# Mutating a nanobody against a staphylococcal DUF5085 protein

The target was a DUF5085 domain-containing protein from Staphylococcus, possibly just one domain of it. Its site combined hydrophobic strand residues with helices and loops carrying acidic and aromatic side chains.

Target sequence: MNEMSYSNMMFRNVVYKEYLDFNIFELDTCAKDFYKLISEHNLKKNGPLIMAYTQVMKENMVNIELMLPVNKPLTSNENLNFRTYLCIDEMLHGRMIGEDYENQEKKVLTEIERFSKENNLKRISPYYHIINEVEGLKWIDIKVKVLEL

Starting nanobody: QVQLVESGGGLVQAGGSLRLSCAASGLTPGIGAVAWFRRAPGKEREFVAAILLWLGFTYYADSVKGRFTISRDHAKNTVSLQMNSLRPEDTAVYYCAARRARGFSLSKDPEKYDYWGQGTRVTVSA

Computed backbone of the complex, before any changes:
């Protein structure tokens, strides 16, 4: 049986930055820069960290986007972008729970790809990784927007 | 080449505490996860704790949960294992291991870790 969950992304006051032409192994560096910029603007986290690979290239090179809901709007500047809403409905949704996230990510992406093929769905967004940590409980949601062919 | 050096091992009485540290030397970009494993005499290597550096997510073996804490010192670029309420069965050689990041590279499987320290002995006496 092909069972798959749908859900929405709905976040307000989202700061974001794209990191271009990074080696995939430098993600910690990107995260440190992103949180430094947020701190420099006196912003506070008001939702999960969101990460997406916006392009995958040869030799482990990627573009990534980091996104974070924050407590107040940001006046635009050259180093950190702002949008009032990040809202996408009817997304395919998989969840990673536990300690072996690498294998769980592979399973979730494989299941999304299989379900999409079996139901004639085309992926039209990157895979968003929504990184939740609430009172010590941790999980990662993977969401992707699809359309019927 | 990354070199991992553990420190802080030694002899301690049951109920006591020790703090292990793991420092990286050399130039290797992209370390994304650090874990502690241990090997007791006559037993297989077992997972103790791990931290996924960019997210700060931590995970513990059931046998140490609540007693051990893994943490990262951003300024010194070290990872520590605080071991409280030590028991004789915690006696082992403790190894620091590190793995290159690929987003969510955290694993309990020692074969997934690329770099290993030499180990530091912890002995907990009754």
């Amino acid at each position: 049986m092909n069972e798959m969950s749908y859900s929405n992304m709905m976040f307000r006051n989202v700061v974001y930055k794209e990191y271009l032409d990074f080696n995939i192994f430098e993600l910690d560096t990107c995260a440190k820069d992103f949180y430094k910029l947020i701190s420099e603007h006196n912003l506070k986290k008001n939702g999960p960290l969101i990460m997406a690979y916006t392009q995958v290239m040869k030799e482990n090179m990627v573009n990534i986007e980091l996104m974070l809901p924050v407590n107040k709007p940001l006046t635009s500047n050259e180093n950190l972008n702002f949008r009032t809403y990040l809202c996408i409905d009817e997304m395919l949704h998989g969840r990673m729970i536990g300690e072996d996230y690498e294998n769980q990510e592979k399973k979730v992406l494989t299941e999304i790809e299989r379900f999409s093929k079996e139901n004639n769905l085309k992926r039209i967004s990157p895979y968003y990784h929504i990184i939740n940590e609430v009172e010590g409980l941790k999980w990662i949601d993977i969401k992707v927007k699809v359309l019927e062919l | 080449q990354v070199q991992l050096v553990e420190s802080g091992g030694g002899l301690v009485q049951a109920g006591g505490s020790l703090r292990l540290s793991c420092a990286a030397s050399g130039l290797t970009p992209g370390i994304g996860a650090v874990a502690w494993f241990r090997r007791a005499p006559g037993k297989e290597r077992e997972f103790v704790a791990a931290i996924l550096l960019w997210l700060g997510f931590t995970y513990y073996a059931d046998s140490v949960k609540g007693r051990f804490t893994i943490s990262r010192d951003h300024a010194k670029n070290t990872v520590s294992l605080q071991m409280n309420s030590l028991r004789p069965e915690d006696t082992a050689v403790y190894y620091c291991a590190a793995r290159r990041a690929r987003g969510f590279s955290l694993s309990k499987d020692p074969e997934k870790y690329d770099y290993w320290g030499q180990g530091t002995r912890v002995t907990v006496s009754a």

Numbering is sequential along each chain, not by an antibody scheme. All structures and binding effects here were predicted, not measured.

Initially, the binder's CDR2 set W54 against target L27, D28, A31 and M51, while CDR3 placed F104 among target M51, M96, Y101, E105, H129 and I140. Each variant was built on the best design so far, called the reference, and compared with it.

## P29→S + D114→K

Neither P29 in CDR1 nor D114 in CDR3 touched the target steadily. Introduced into this binder, the pair was a predicted improvement for binding and became the reference.

S29 grazed target E26 and K114 made no steady contact, while binder Y59 reached target D100 and binder K65 paired with target E99. Added positive charge may have suited this acidic site, but the mutated residues' contacts explained little.

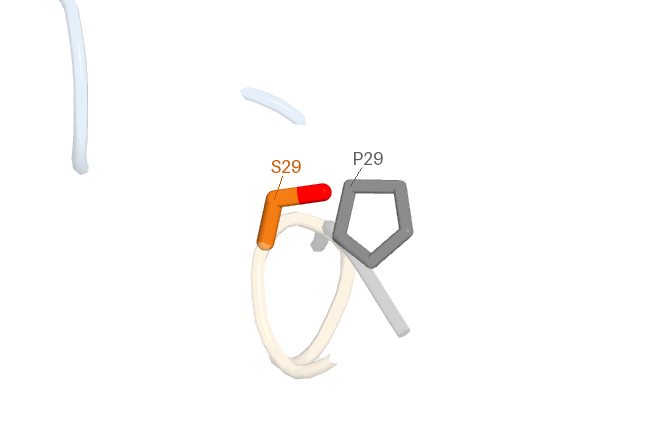
P29→S is shown with no target residue near enough to draw; in close-ups, old side chains are gray, new ones orange and target residues blue. Dashes in these pictures mark polar contacts in a single prediction; the text follows the consensus of the predictions, so the two can differ.

## R100→L + S105→K

In CDR3, R100 rested on target F25 and S105 brushed target E102. The computed call on this pair: far worse.

L100 still met F25 and K105 lay against E102, but binder L106 lost target Y101. Losing arginine or crowding position 105 may have unsettled the loop.

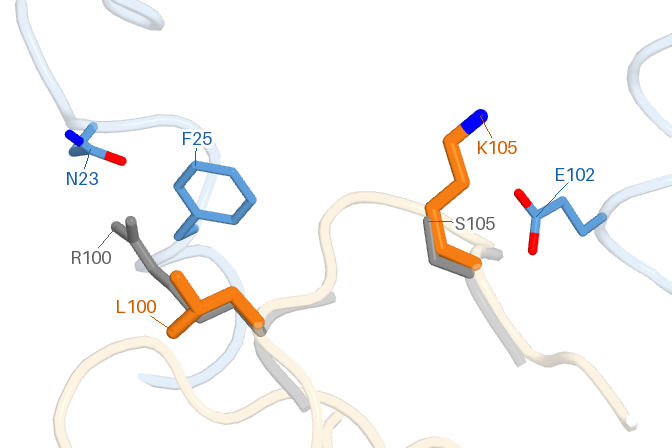
R100→L + S105→K is shown with target N23, F25 and E102.

## G30→Y + L55→F

G30 in CDR1 skimmed target F25, and L55 in CDR2 leaned on target I131. In this variant, the binder's predicted hold was far weaker.

No reliable pose emerged. Either ring could have been too bulky for its surroundings.

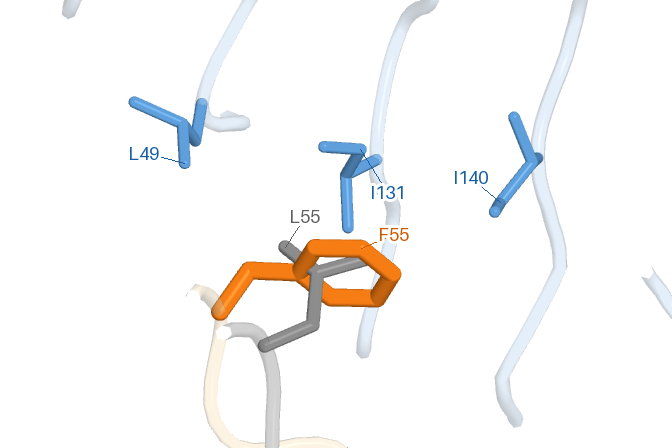
L55→F is shown with target L49, I131 and I140.

## F57→Y + S105→R

F57 in CDR2 contacted target Y101, I131, K138 and I140; binder S105 just reached target E102. Variant versus reference in predicted binding: a large advantage to the reference.

Y57 added hydrogen bonds to the backbone of target N132 and W139, and R105 formed a salt bridge with E102. However, binder F104 lost its backbone hydrogen bond to E102, and binder L106 left Y101. The new polar contacts perhaps came at the expense of CDR3's seating.

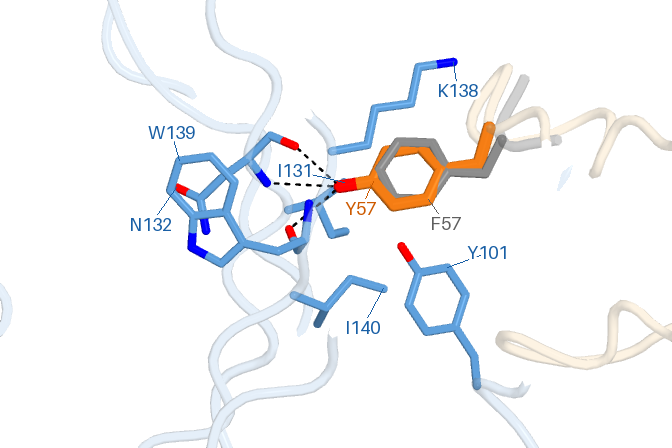
F57→Y is shown with target Y101, I131, N132, K138, W139 and I140.

## V34→M + L55→G + P110→E

Binder L55 met target I131, whereas V34 in CDR1 and P110 in CDR3 had no steady partner. Together, these mutations were a large predicted setback for binding.

The nanobody could not be placed confidently. Glycine removed a hydrophobic side chain, a plausible cost, though the other mutations could have distorted the loops.

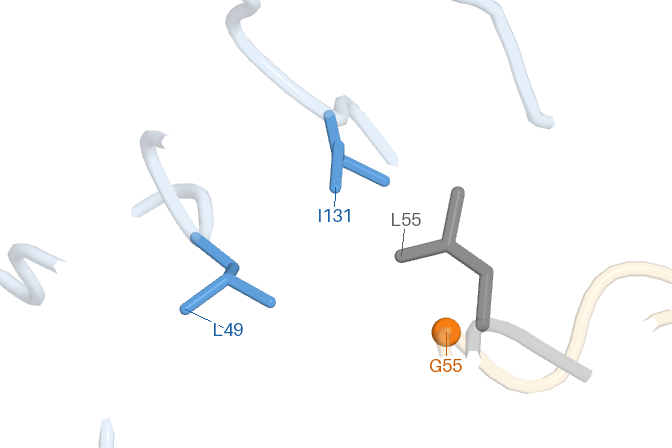
L55→G is shown with target L49 and I131.

## R99→T + G103→F

In CDR3, R99 formed a salt bridge with target E102, and G103 lightly touched target L27 and Y53. The prediction for this pair: far worse.

The pose was uncertain. A ring may not have fitted where glycine approached the target, but the lost charge could also have mattered.

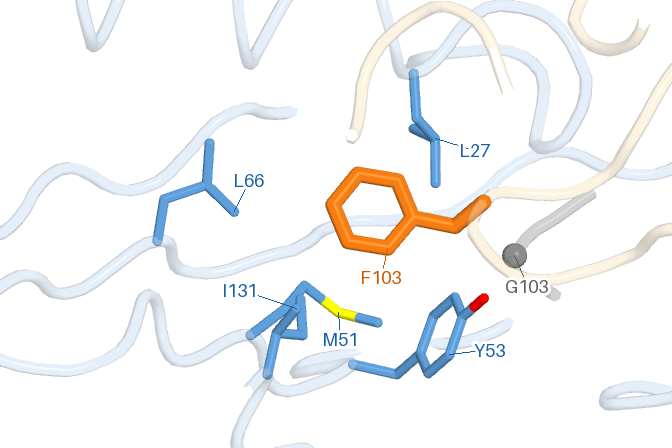
G103→F is shown with target L27, M51, Y53, L66 and I131.

## F57→I + R102→K + K108→R

Binder F57 lay against target Y101, I131, K138 and I140. In CDR3, R102 covered target I24 and F25, while K108 by now lacked a steady partner. In this variant, the modelled hold was far stronger, and all three mutations were carried forward.

I57 retained Y101 and I140, K102 kept arginine's partners, and R108 formed a salt bridge with target E99. Binder L53, W54 and T58 gained target D28, I64 and K138 respectively, although binder R99 lost its salt bridge. The smaller isoleucine may have let CDR2 settle, and arginine's reach may have helped at 108, but neither was tested alone.

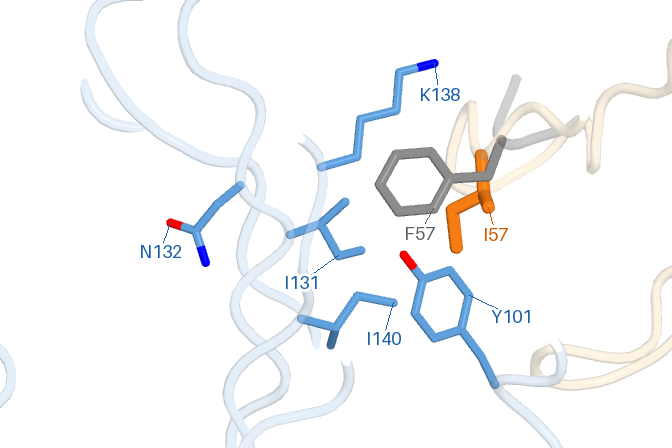
F57→I is shown with target Y101, I131, N132, K138 and I140.

## A101→I + F104→I

In CDR3, A101 grazed target I24 and F25, and F104 nestled among target M96, Y101, E105, H129 and I140. Variant against the new reference: predicted binding heavily favored the reference.

No dependable pose was found. Isoleucine may have filled the ring's space poorly at 104, or crowded position 101.

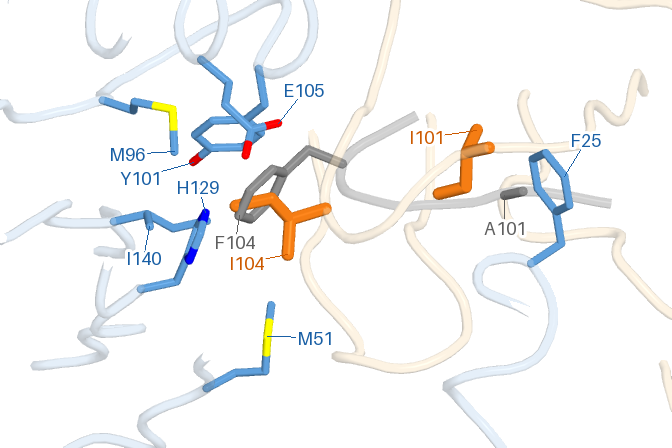
A101→I + F104→I is shown with target F25, M96, Y101, H129 and their neighbors.

## I31→H + R100→E + R108→F

I31 in CDR1 brushed target D28, binder R100 lay on target F25, and binder R108 paired with target E99. Introduced together, these mutations were a major setback for computed binding.

The placement was unreliable. Removing two positive charges and adding a negative one probably suited the acidic surface badly.

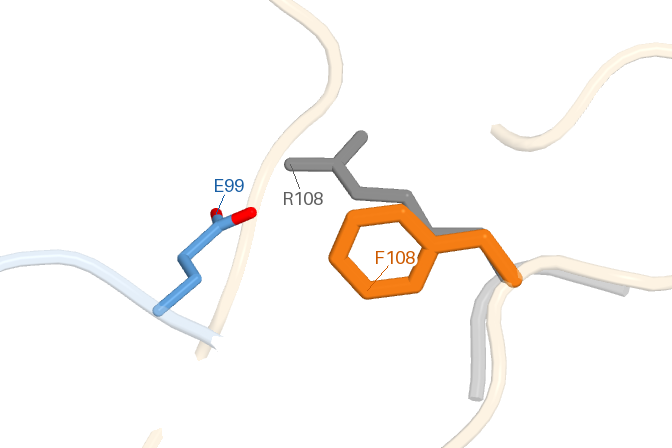
R108→F is shown with target E99, the variant laid onto the reference's pose.

## R100→K + A101→S

Binder R100 rested on target F25, and binder A101 skimmed target I24 and F25. The computed call: essentially no difference, so the reference stayed.

Both replacements kept those contacts, though binder F104 lost target M96. Lysine preserved a long, positive side chain and serine stayed small, which probably explained the tolerance.

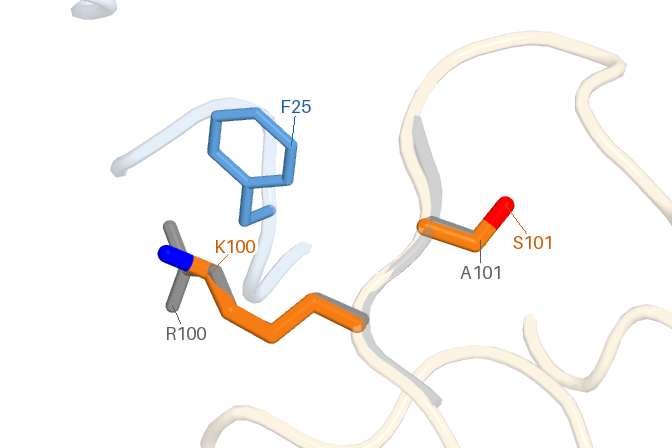
R100→K + A101→S is shown with target F25.

## G30→K + W54→V + F104→W

Binder G30 grazed target F25 and E26, and W54 spanned target L27, D28, M51, Y53 and I64. Binder F104 occupied its patch around target M96 and H129. In this variant, the expected hold was much weaker.

No pose could be trusted. Valine may have been too small for its broad patch, or tryptophan too large at 104.

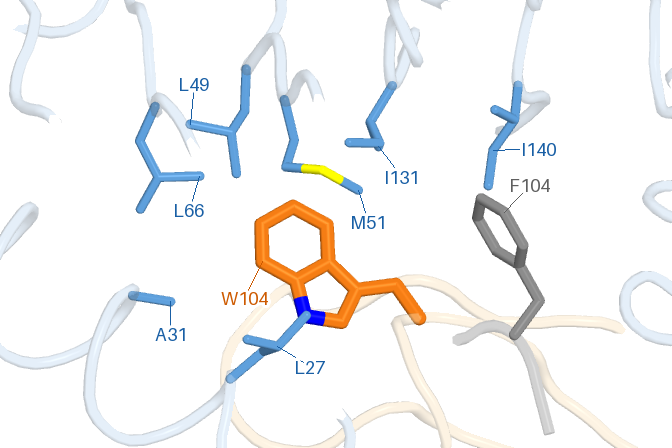
F104→W is shown with target L27, A31, L49, M51, L66, I131 and I140.

## L55→F + Y59→W + R108→G

Binder L55 touched target M51 and I131, and R108 paired with target E99. In CDR2, Y59 lay against target E99 and Y101 and hydrogen-bonded to the backbone of target D100 and Y101. Variant versus reference in modelled binding: the reference won by far.

The pose shifted. F55 reached target L27, A31 and L49, W59 hydrogen-bonded to the backbone of target G98, and G108 made no steady contact. Binder W54 lost L27 and M51. The new contacts apparently did not repay the lost salt bridge and disturbed packing.

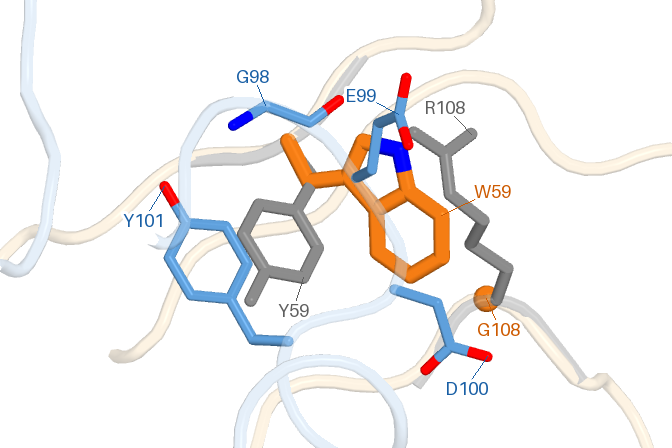
Y59→W + R108→G is shown with target G98, E99, D100 and Y101, the old binder laid onto the new pose.

## L55→D + A101→I

Binder L55 sat against target M51 and I131, while A101 just reached target I24 and F25. Placed in this binder, the pair was a severe predicted setback for binding.

The binding mode was unresolved. A carboxylate on a hydrophobic patch was probably costly, though I101 may have contributed.

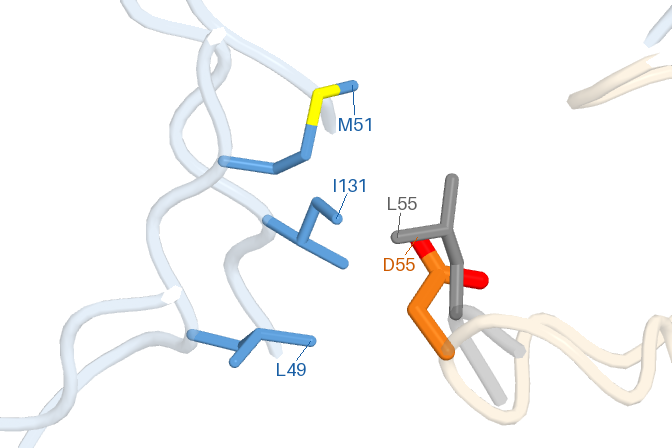
L55→D is shown with target L49, M51 and I131, the variant laid onto the reference's pose.

## G30→I + K102→R

Binder G30 brushed target F25 and E26, and K102 covered target I24 and F25. The predicted call: better, making this variant the reference.

I30 and the restored R102 kept the same partners, while binder Y59 lost its packing against target Y101. These contacts did not explain the gain.

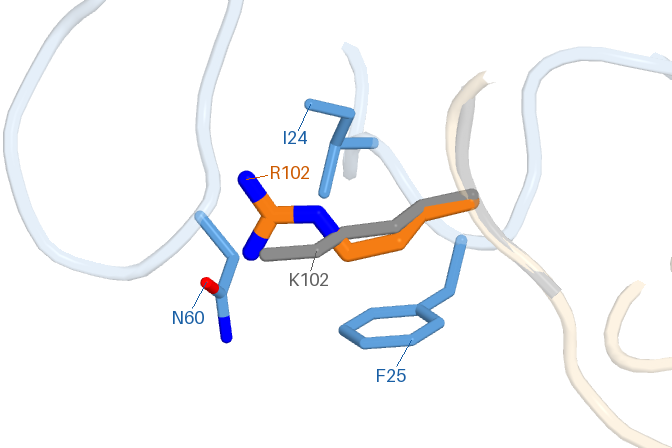
K102→R is shown with target I24, F25 and N60.

## R100→Y + F104→T

Binder R100 leaned on target F25, and F104 contacted target M96, Y101, E102, E105, H129 and I140. In this variant, the computed hold was far weaker.

No convincing pose appeared. Small, polar threonine probably could not replace the ring's packing, although position 100 also lost its charge.

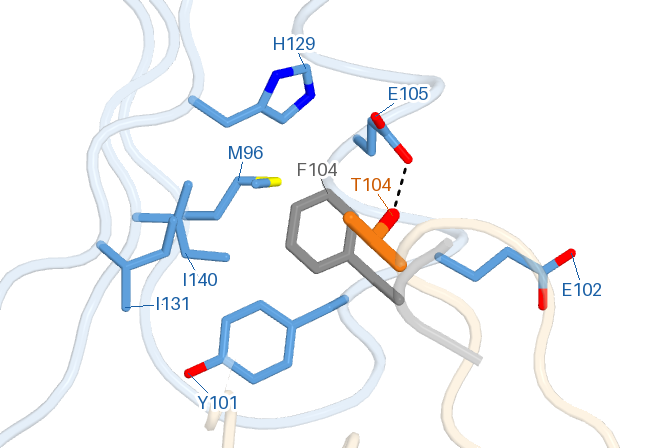
F104→T is shown with target M96, Y101, E102, E105, H129, I131 and I140.

## I57→V + S105→Y + R108→T

Binder I57 met target Y101 and I140, S105 skimmed target E102, and R108 paired with target E99. Variant against reference in predicted binding: a wide advantage to the reference.

The pose was again uncertain. Reduced packing at 57, bulk at 105 and lost charge at 108 were all plausible causes.

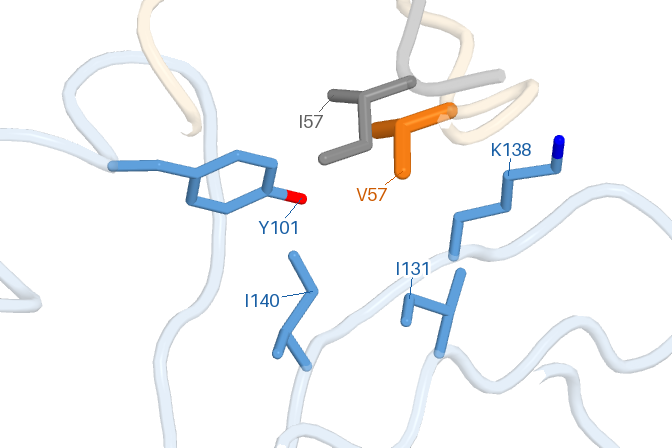
I57→V is shown with target Y101, I131, K138 and I140.

## The final design and what the target favored

The best design was the G30→I + K102→R variant, predicted to bind far better than the start. With position 102 back to arginine, its net mutations were P29→S + G30→I + F57→I + K108→R + D114→K.

Final sequence: QVQLVESGGGLVQAGGSLRLSCAASGLTSIIGAVAWFRRAPGKEREFVAAILLWLGITYYADSVKGRFTISRDHAKNTVSLQMNSLRPEDTAVYYCAARRARGFSLSRDPEKYKYWGQGTRVTVSA

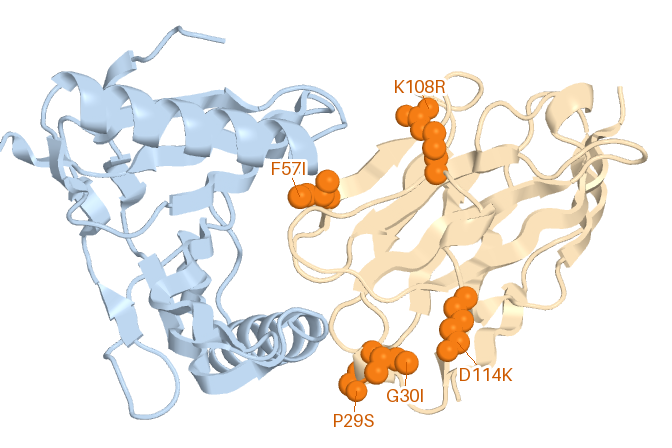
The final complex is shown with the target pale blue, the binder pale orange and side chains differing from the start as orange spheres.

Mutations always came in groups, so preferences at single positions remained inferences. The predictions favored two aromatic anchors on the binder: W54 against target L27, M51, Y53 and I64, and F104 against target M96, Y101, H129 and I140. Beside them, they favored medium-sized aliphatic residues, with L55 on target M51 and I57 on target Y101 and I140.

Around that core, they favored long, positive binder side chains: arginine or lysine at 100 and 102 over target F25, and R108 facing target E99. Framework R72, never varied, paired with target D28.

The predictions argued against replacing either anchor, putting glycine, aspartate or phenylalanine at binder position 55, adding bulk at 101, 103 or 105, and removing positive charge at 100 or 108.